Mutating a nanobody against a Pseudomonas DUF4844 protein

The target is a DUF4844 domain-containing protein from Pseudomonas, and the sequence used here may be a single domain of it. The binder is a 125-residue nanobody.

Target sequence: MADKNTMLNAFLTRIEHLEGDDECLEPIKPALTALSNDILSHTDTPDTAFLLSRFEHCMHEINAFEDSIETVERESILEFLYALGDAVGLPSDDDYLEAWRGDW

Starting nanobody: QVQLVESGGGVVQPGRSLRLSCAASGSSSIILNMGWYRQAPGKQRELVASILILLDTTNYADSVKGRFTISRDNSKNTMYLQMNSLKPEDTAVYYCYAYFMDDPESPPFSLKTYWGQGTQVTVSS

Computed backbone of the complex, before any changes:
């Protein structure tokens, strides 16, 4: 079973292997990296409100690039974000990211 | 690629204990959470207990709180369900599950839930 550092490294590695157009994904990767560090580096169990605020911030940053996001990038980014939420106990079946997703 | 093997089921009298085991195997997999569901005949499958691997946070169904304990052994990659004070209503097939990420370096990115084959627990008076 993975420890915290192993899990953080796996998500950071996954960011570098997201499927999609590099021109679209490169400006988005910093937001994904920041979110991963913000929520996987903690030693305490963060509360749900803190976690959701970090995901909301990340989604707003991604929205700035909505014009370049197509189906492959959208699926790749959302799968990553929901997996990250699952790792910290946010239930992906609630579609919580949809509240903040722009036109992408 | 990931395999889950359950063991420890059986027939016991009310008030006795059983310990279920779930051994996980698979290379390069990152397990995000694991747990146990159960299904009695003619009923919907219900969550019994889960553990969030990153935070080591446990969750229990109300019906088993205080009686069941989920735990893990990092050296054996094995999860356990200690079931104490068993009641006839605990009779069910118990399934372990794992939600995991395949190799993060290899596309396509893949998240999967894998279920074990199930182990029967029967509590009869």
């Amino acid at each position: 079973m993975a420890d915290k550092n192993t899990m953080l490294n796996a998500f950071l590695t996954r960011i570098e292997h997201l499927e999609g157009d590099d021109e679209c994904l490169e400006p988005i990767k910093p937001a994904l990296t920041a979110l991963s560090n913000d929520i996987l580096s903690h030693t305490d169990t963060p509360d749900t409100a803190f976690l959701l605020s970090r995901f909301e911030h990340c989604m707003h940053e991604i929205n700035a690039f909505e014009d370049s996001i197509e189906t492959v990038e959208r699926e790749s980014i959302l799968e990553f974000l929901y997996a990250l939420g699952d790792a910290v106990g946010l239930p992906s079946d609630d579609d919580y990211l949809e509240a903040w997703r722009g036109d992408w | 690629q990931v395999q889950l093997v359950e063991s420890g089921g059986g027939v016991v009298q009310p008030g006795r204990s059983l310990r279920l085991s779930c051994a996980a195997s698979g290379s390069s997999s990152i397990i995000l959470n694991m747990g146990w569901y159960r299904q009695a005949p003619g009923k919907q499958r219900e969550l019994v207990a889960s553990i969030l691997i990153l935070l080591d946070t446990t969750n229990y169904a109300d019906s088993v709180k205080g009686r069941f304990t989920i735990s893990r052994d990092n050296s054996k990659n094995t999860m356990y369900l200690q079931m104490n004070s068993l009641k006839p209503e605990d009779t069910a097939v118990y399934y372990c599950y794992a939600y995991f990420m395949d190799d993060p370096e290899s596309p396509p990115f893949s998240l999967k839930t894998y279920w074990g084959q199930g182990t029967q627990v029967t509590v009869s008076s």

The site is largely helical, with nonpolar target residues such as Met7, Ala10, Phe11, Ala83 and Val88 alongside the charged Arg14 and Asp86. The nanobody meets it with its binding loops, CDR1, CDR2 and CDR3. Numbering runs sequentially along each chain, not by an antibody scheme, and residues belong to the binder unless identified as the target's.

All structures here are computed, so every effect on binding is a prediction and not a measurement. Each variant is made from the working design, the best one so far, and is compared with it.

1. In CDR3, Phe100 has no steady contact with the target, while Phe109 lies against target Arg14, Glu79 and Ala83. True or false: tyrosine in place of Phe100, with tryptophan in place of Phe109, would boost affinity. Prediction: True, computed affinity goes up, and this variant becomes the working design. Tyr100 also lacks a steady contact, and Trp109 rests on target Arg14. A broader aromatic ring may suit arginine's flat, charged end, but this variant cannot separate the two mutations.

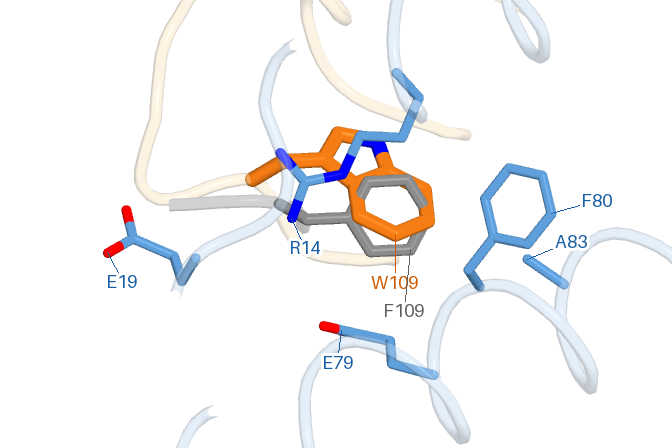
Tryptophan (orange) in place of Phe109 (gray), with target Arg14, Glu19, Glu79, Phe80 and Ala83 in blue. Throughout, dashed lines are the polar contacts of just the one model drawn; some don't hold up in repeat predictions, and the text doesn't count them.

2. Pro108 in CDR3 makes no lasting contact with the target. Should I prioritize valine in place of Pro108 when choosing which binders to make? Prediction: Yes, prioritize it; modelled binding rises, and Val108 joins the working design. The valine only grazes target Arg14. Elsewhere, Ile30 moves from target Ala10 to Thr6, Leu32 takes over target Ala87 from Leu52, Met101 gains target Ala10, and Leu54 leaves target Met7. Freeing the backbone from proline's ring may let the loops settle differently.

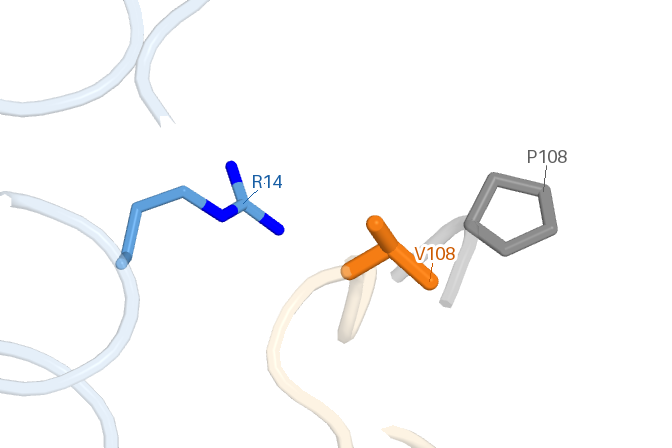
Valine in place of Pro108 near target Arg14, with the old binder laid onto the new pose.

3. Leu32 in CDR1 touches target Met7 and Ala87. With alanine in place of Leu32, is this a worse binder than the working design? Prediction: Yes, it is expected to bind far worse. Ala32 keeps target Ala87 but no longer reaches Met7. The lost nonpolar contact probably outweighs gains elsewhere, including a hydrogen bond from Asn33 to the backbone of target Asp86.

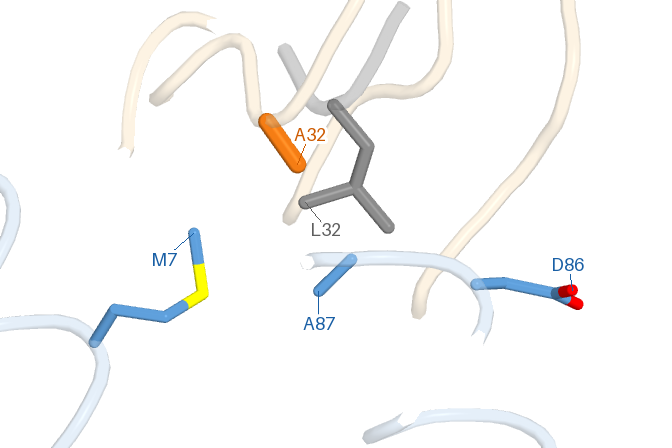
Alanine in place of Leu32, with target Met7, Asp86 and Ala87.

4. Tyr99 in CDR3 leans on target Asp86 and hydrogen-bonds to it. Does arginine in place of Tyr99 leave affinity intact? Prediction: Yes, computed affinity is about the same, and the working design keeps tyrosine. Arg99 forms a salt bridge with target Asp86 and a hydrogen bond to target Ser92. The pose shifts, however, and Ile30 and Leu55 lose contacts while Leu32 gains some, so the changes may cancel.

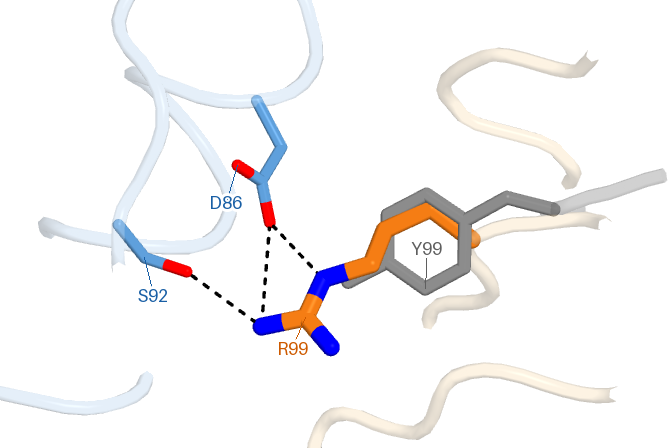
Arginine in place of Tyr99, with target Asp86 and Ser92.

5. Leu32 meets target Met7 and Ala87, while Pro107 in CDR3 touches target His17 and hydrogen-bonds through its backbone to target Arg14. True or false: valine in place of Leu32, with aspartate in place of Pro107, would boost affinity. Prediction: False; expected affinity goes down sharply. No reliable pose emerges, so contacts cannot explain the loss or assign it to either mutation.

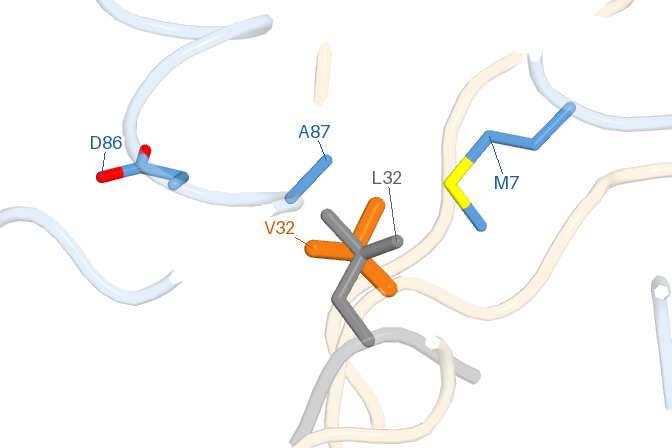
Valine in place of Leu32, with target Met7, Asp86 and Ala87.

6. In CDR2, Leu52 covers target Val88 and Gly89, and Leu54 touches target Lys4. Should I prioritize isoleucine in place of Leu52, with lysine in place of Leu54? Prediction: No, deprioritize the pair; modelled binding falls. Ile52 keeps the same partners, while Lys54 leaves target Lys4 to touch target Leu40 and hydrogen-bond to its backbone. Repulsion between the lysines is plausible, though neither mutation is tested alone.

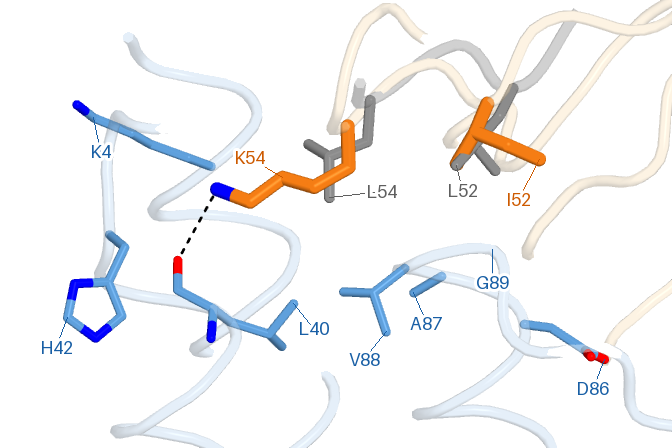
Isoleucine in place of Leu52 and lysine in place of Leu54, with target residues including Lys4, Leu40, Val88 and Gly89.

7. In the working design, Trp109 sits among target Ala10, Phe11, Arg14 and Ala83. It hydrogen-bonds to the backbone of target Ala10, and its own backbone bonds to target Arg14. Is the binder worse with phenylalanine in place of Trp109? Prediction: Yes, it is predicted to bind worse. Phe109 contacts target Arg14, Glu79, Phe80 and Ala83, with neither hydrogen bond. This single mutation suggests that tryptophan's larger ring and its NH donor help at this site.

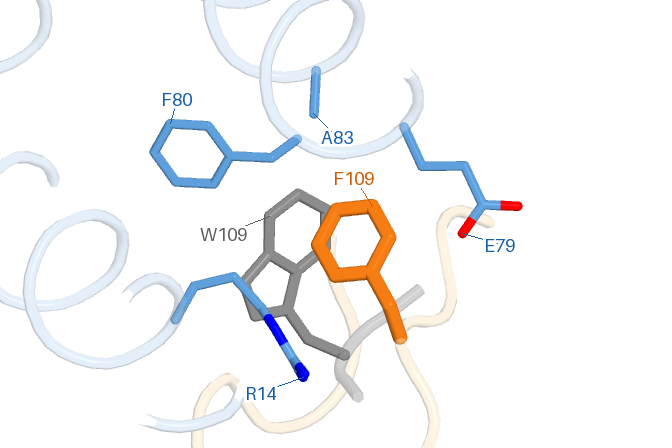
Phenylalanine in place of Trp109, with target Arg14, Glu79, Phe80 and Ala83 and the old binder overlaid on the new pose.

8. Pro104 in CDR3 only brushes target Thr6 and Ala10. Does arginine in place of Pro104 leave affinity intact? Prediction: No, computed affinity drops. Arg104 finds no steady partner, and Pro107 loses its backbone hydrogen bond to target Arg14. Proline restricts the backbone, so its role here may be to shape the loop.

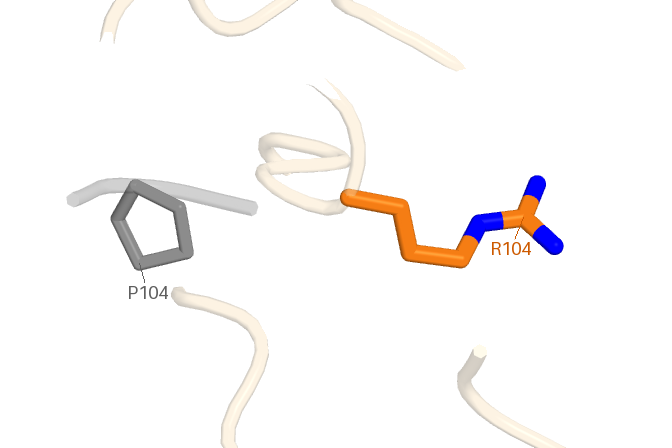
Arginine in place of Pro104, with the old binder laid onto the new pose.

9. True or false: lysine in place of Pro104, which lightly touches target Thr6 and Ala10, would boost affinity. Prediction: False; modelled affinity goes down steeply. Lys104 makes no lasting contact, and Ile30, Leu32 and Met101 lose target Thr6, Ala87 and Ala10, respectively. Losing proline's constraint may disturb the fit well beyond CDR3.

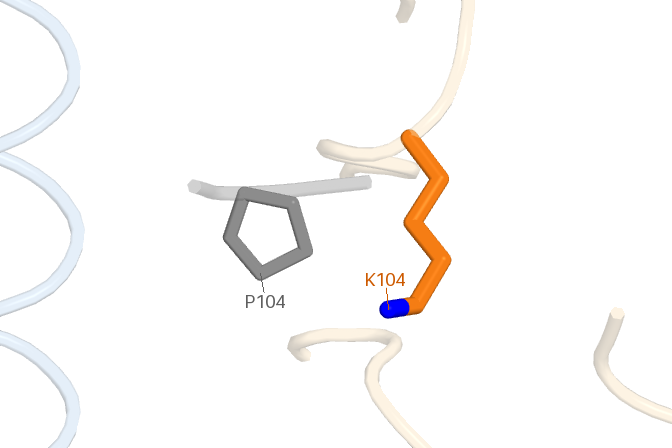
Lysine in place of Pro104, with the old binder superimposed on the new pose.

10. In CDR1, Ile30 lies against target Asp3, Thr6 and Met7, and Leu32 against target Met7 and Ala87. Should I prioritize tyrosine in place of Ile30, with valine in place of Leu32? Prediction: No, deprioritize them; expected binding falls a long way. Both new side chains touch target Ala2 and Met7, while Ile31 engages target Met1 and Ala2. CDR1 seems to slide toward the target's N-terminus, and either the bulkier ring or the shorter valine could be responsible.

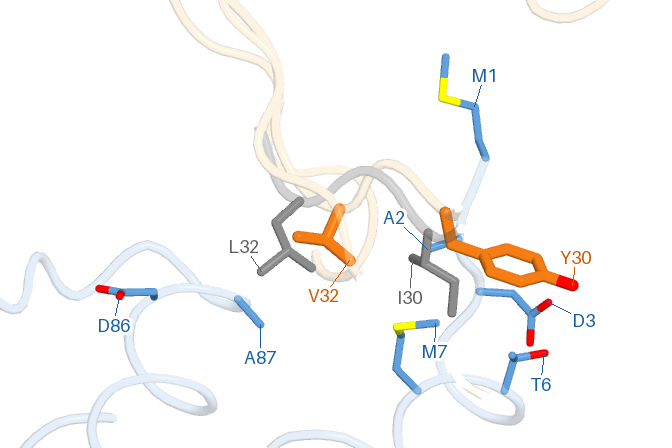
Tyrosine in place of Ile30 and valine in place of Leu32, with target residues including Ala2, Asp3, Thr6, Met7 and Ala87.

11. Leu52 rests on target Val88 and Gly89. With tyrosine in place of Leu52, is this a worse binder than the working design? Prediction: Yes, its computed binding is weaker. Tyr52 touches target Asp86 and Gly89 but not Val88. Hydrogen bonds from Tyr99 to target Asp86 and from Pro107 to target Arg14 disappear, suggesting that the ring is too bulky to fit without unsettling other contacts.

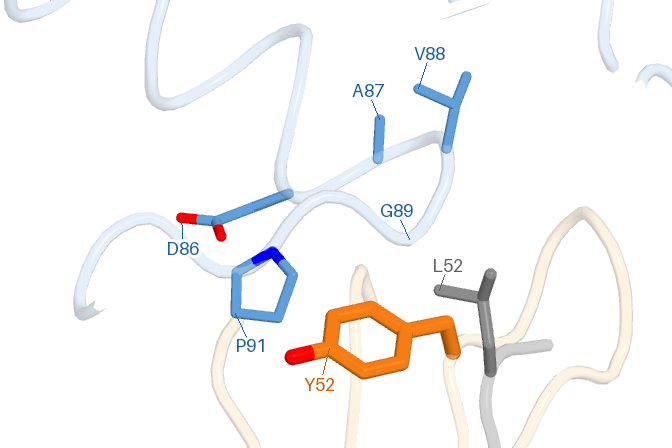
Tyrosine in place of Leu52, with target Asp86, Ala87, Val88, Gly89 and Pro91.

12. Leu55 in CDR2 contacts target Thr45 and Val88, and Tyr99 hydrogen-bonds to target Asp86. Does isoleucine in place of Leu55, with phenylalanine in place of Tyr99, leave affinity intact? Prediction: Yes, modelled affinity is essentially intact, though neither mutation is kept. Ile55 skims the surface around target Thr45 and Val88, and Leu54 gains contacts as Leu52 loses them. Phe99 still touches target Asp86, so the missing hydrogen bond may be dispensable or compensated.

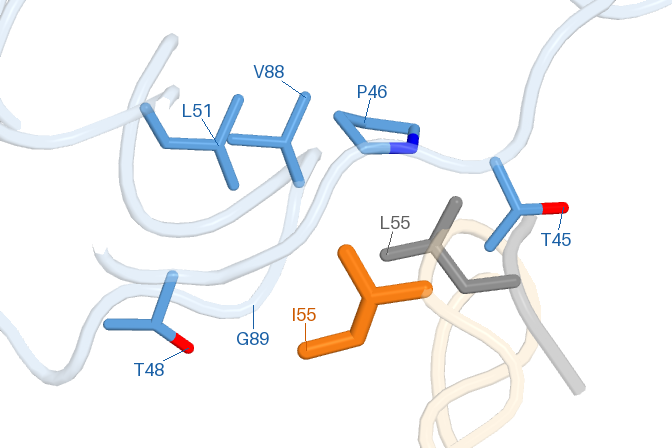
Isoleucine in place of Leu55, with target Thr45, Pro46, Thr48, Leu51, Val88 and Gly89.

13. Ser110 in CDR3 just reaches target Arg14. True or false: arginine in place of Ser110 would boost affinity. Prediction: False; expected affinity stays about level, and serine remains. Arg110 makes a similarly faint contact with target Arg14, so its extra length and charge probably point toward solvent.

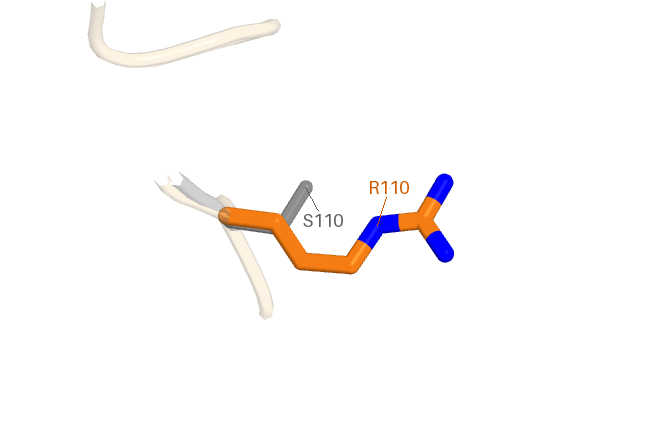
Arginine in place of Ser110, with no target residue close enough to be drawn.

14. Pro104 makes glancing contact with target Thr6 and Ala10. Should I prioritize alanine in place of Pro104? Prediction: No, deprioritize it; computed binding falls sharply. Ala104 has no steady contact, Leu32 leaves target Ala87, and Pro107 loses its hydrogen bond to target Arg14. Since a small neutral residue suffers as well as arginine and lysine, loss of proline's rigidity is the likelier common cause than charge or bulk.

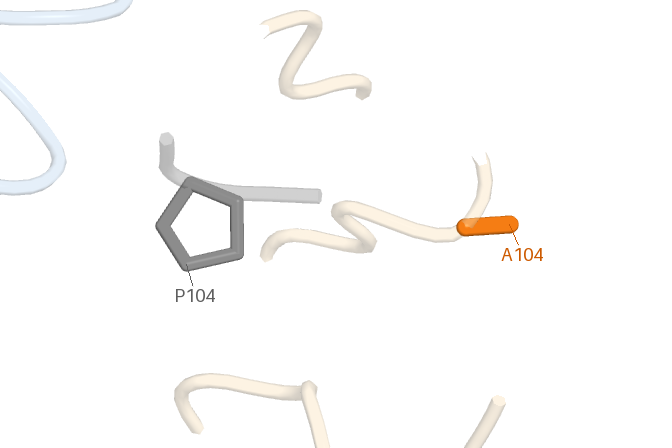
Alanine in place of Pro104, with the old binder overlaid on the new pose.

15. Leu52 touches target Val88 and Gly89, and Trp109 engages target Ala10, Phe11, Arg14 and Ala83. Is the binder worse with threonine in place of Leu52 and phenylalanine in place of Trp109? Prediction: Yes, it is expected to bind far worse. Thr52 reaches only target Ala87, and Phe109 only target Arg14. The loss exceeds that with Phe109 alone, so the small, polar threonine probably adds a cost.

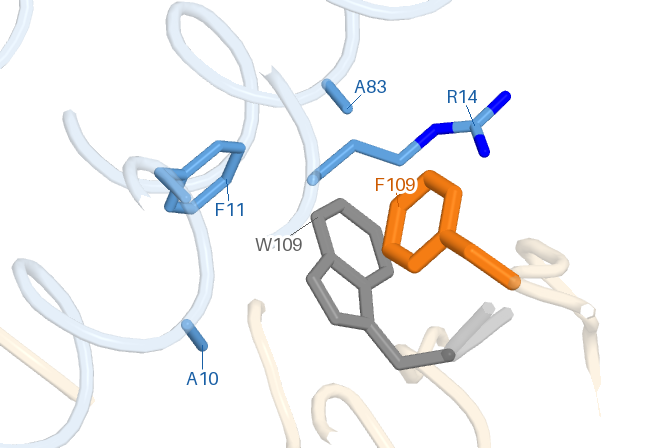
Phenylalanine in place of Trp109, with target Ala10, Phe11, Arg14 and Ala83.

16. Ile30 sits against target Asp3, Thr6 and Met7. Does methionine in place of Ile30 leave affinity intact? Prediction: No, modelled affinity drops. Met30 keeps target Thr6 and Met7 and trades target Asp3 for Ala2. Such similar contacts explain little, although a flexible methionine may cost more to hold still than a branched isoleucine.

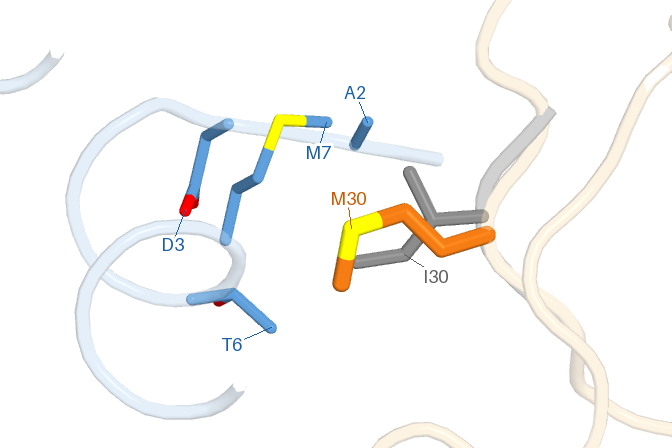
Methionine in place of Ile30, with target Ala2, Asp3, Thr6 and Met7.

17. True or false: valine in place of Leu52, which lies on target Val88 and Gly89, would boost affinity. Prediction: False; computed affinity stays roughly level, and leucine is retained. Val52 keeps both partners, though Trp109 loses target Ala83. A shorter aliphatic side chain appears sufficient to cover this patch.

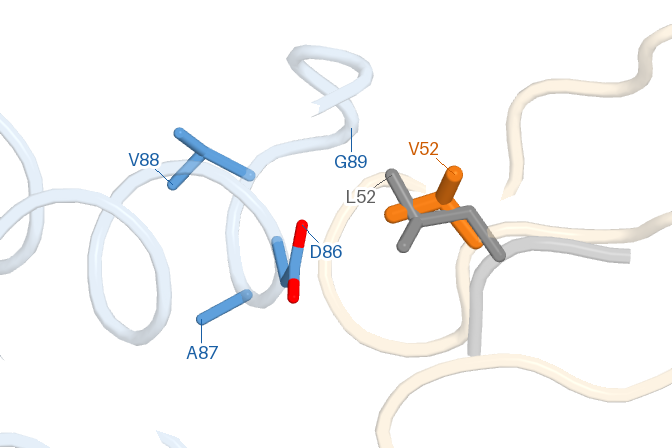
Valine in place of Leu52, with target Asp86, Ala87, Val88 and Gly89.

18. In CDR3, Tyr99 hydrogen-bonds to target Asp86, and Met101 nestles against target Ala10 and Phe11. Should I prioritize phenylalanine in place of Tyr99, with tyrosine in place of Met101? Prediction: No, deprioritize the pair; expected binding falls steeply. There is no dependable pose from which to read contacts. Phe99 is tolerated in variant 12, which casts suspicion on the rigid ring of Tyr101 without isolating it.

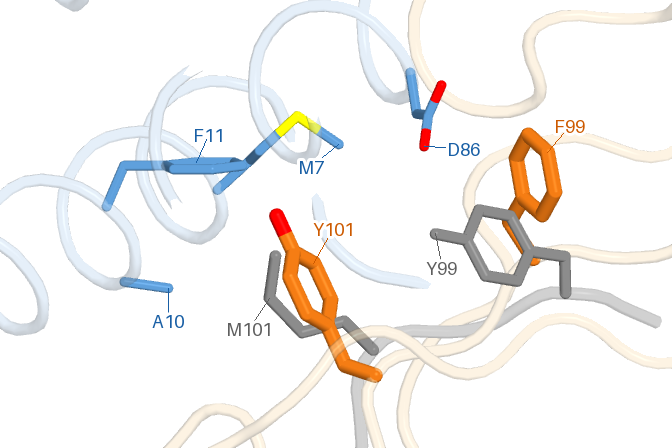
Phenylalanine in place of Tyr99 and tyrosine in place of Met101, with target Met7, Ala10, Phe11 and Asp86.

19. Leu32 spans target Met7 and Ala87, and Trp109 meets target Ala10, Phe11, Arg14 and Ala83. Is the binder worse with alanine in place of Leu32 and phenylalanine in place of Trp109? Prediction: Yes, modelled binding is far weaker. Ala32 touches only target Ala87. Phe109 stays against target Ala10, Phe11 and Arg14 but loses target Ala83 and the hydrogen bond to target Ala10. Each mutation is unfavorable alone, and both appear to remove useful contact surface.

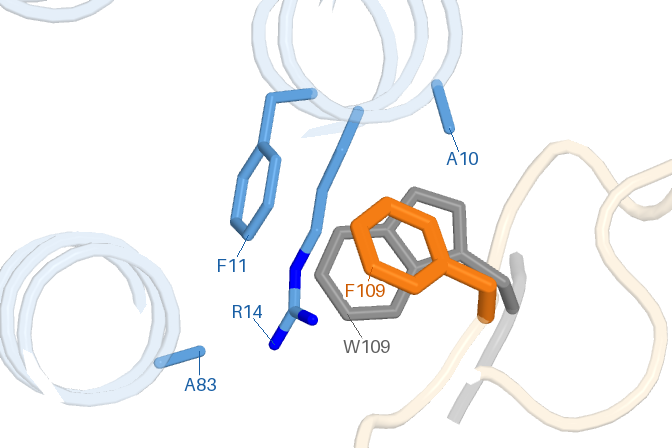
Phenylalanine in place of Trp109, beside target Ala10, Phe11, Arg14 and Ala83.

The best design overall is variant 2, with tyrosine in place of Phe100, valine in place of Pro108 and tryptophan in place of Phe109. It is predicted to bind far better than the starting nanobody, with moderate confidence in its modelled interface.

Final nanobody: QVQLVESGGGVVQPGRSLRLSCAASGSSSIILNMGWYRQAPGKQRELVASILILLDTTNYADSVKGRFTISRDNSKNTMYLQMNSLKPEDTAVYYCYAYYMDDPESPVWSLKTYWGQGTQVTVSS

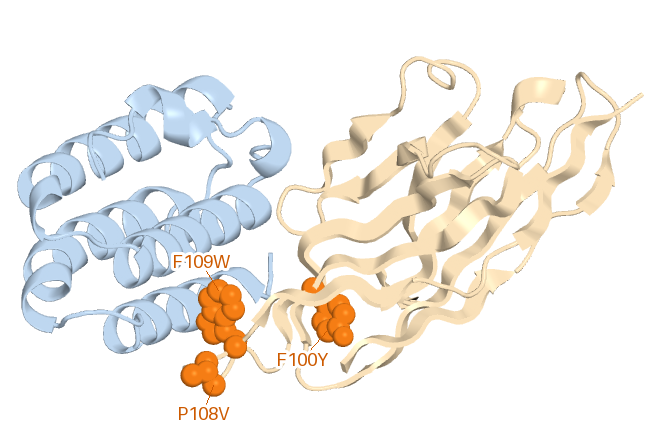
The whole final complex, with the target pale blue, the binder pale orange and the side chains that differ from the start as orange spheres.

The predictions favor a mostly nonpolar interface supported by hydrogen bonds. In CDR3, they favor tryptophan at 109, whose broad ring lies among target Ala10, Phe11, Arg14 and Ala83 and can bond to the target's backbone. Met101 and Pro107 contribute nearby and are best kept, although each is changed only alongside another mutation. Loop shape also seems to matter, with proline preferred at 104 and valine over proline at 108, even though neither makes much contact.

In CDR1, the predictions favor Ile30 and Leu32, branched aliphatic residues that flank target Met7. In CDR2, they favor leucine or valine at 52, against target Val88 and Gly89. Binder positions 99 and 110 are more forgiving, and even a salt bridge to target Asp86 brings no net predicted gain. The changes they discourage are shortening Leu32, shrinking Trp109, replacing Pro104, methionine at 30 and a bulky or polar residue at 52, along with, less certainly, tyrosine at 30 or lysine at 54.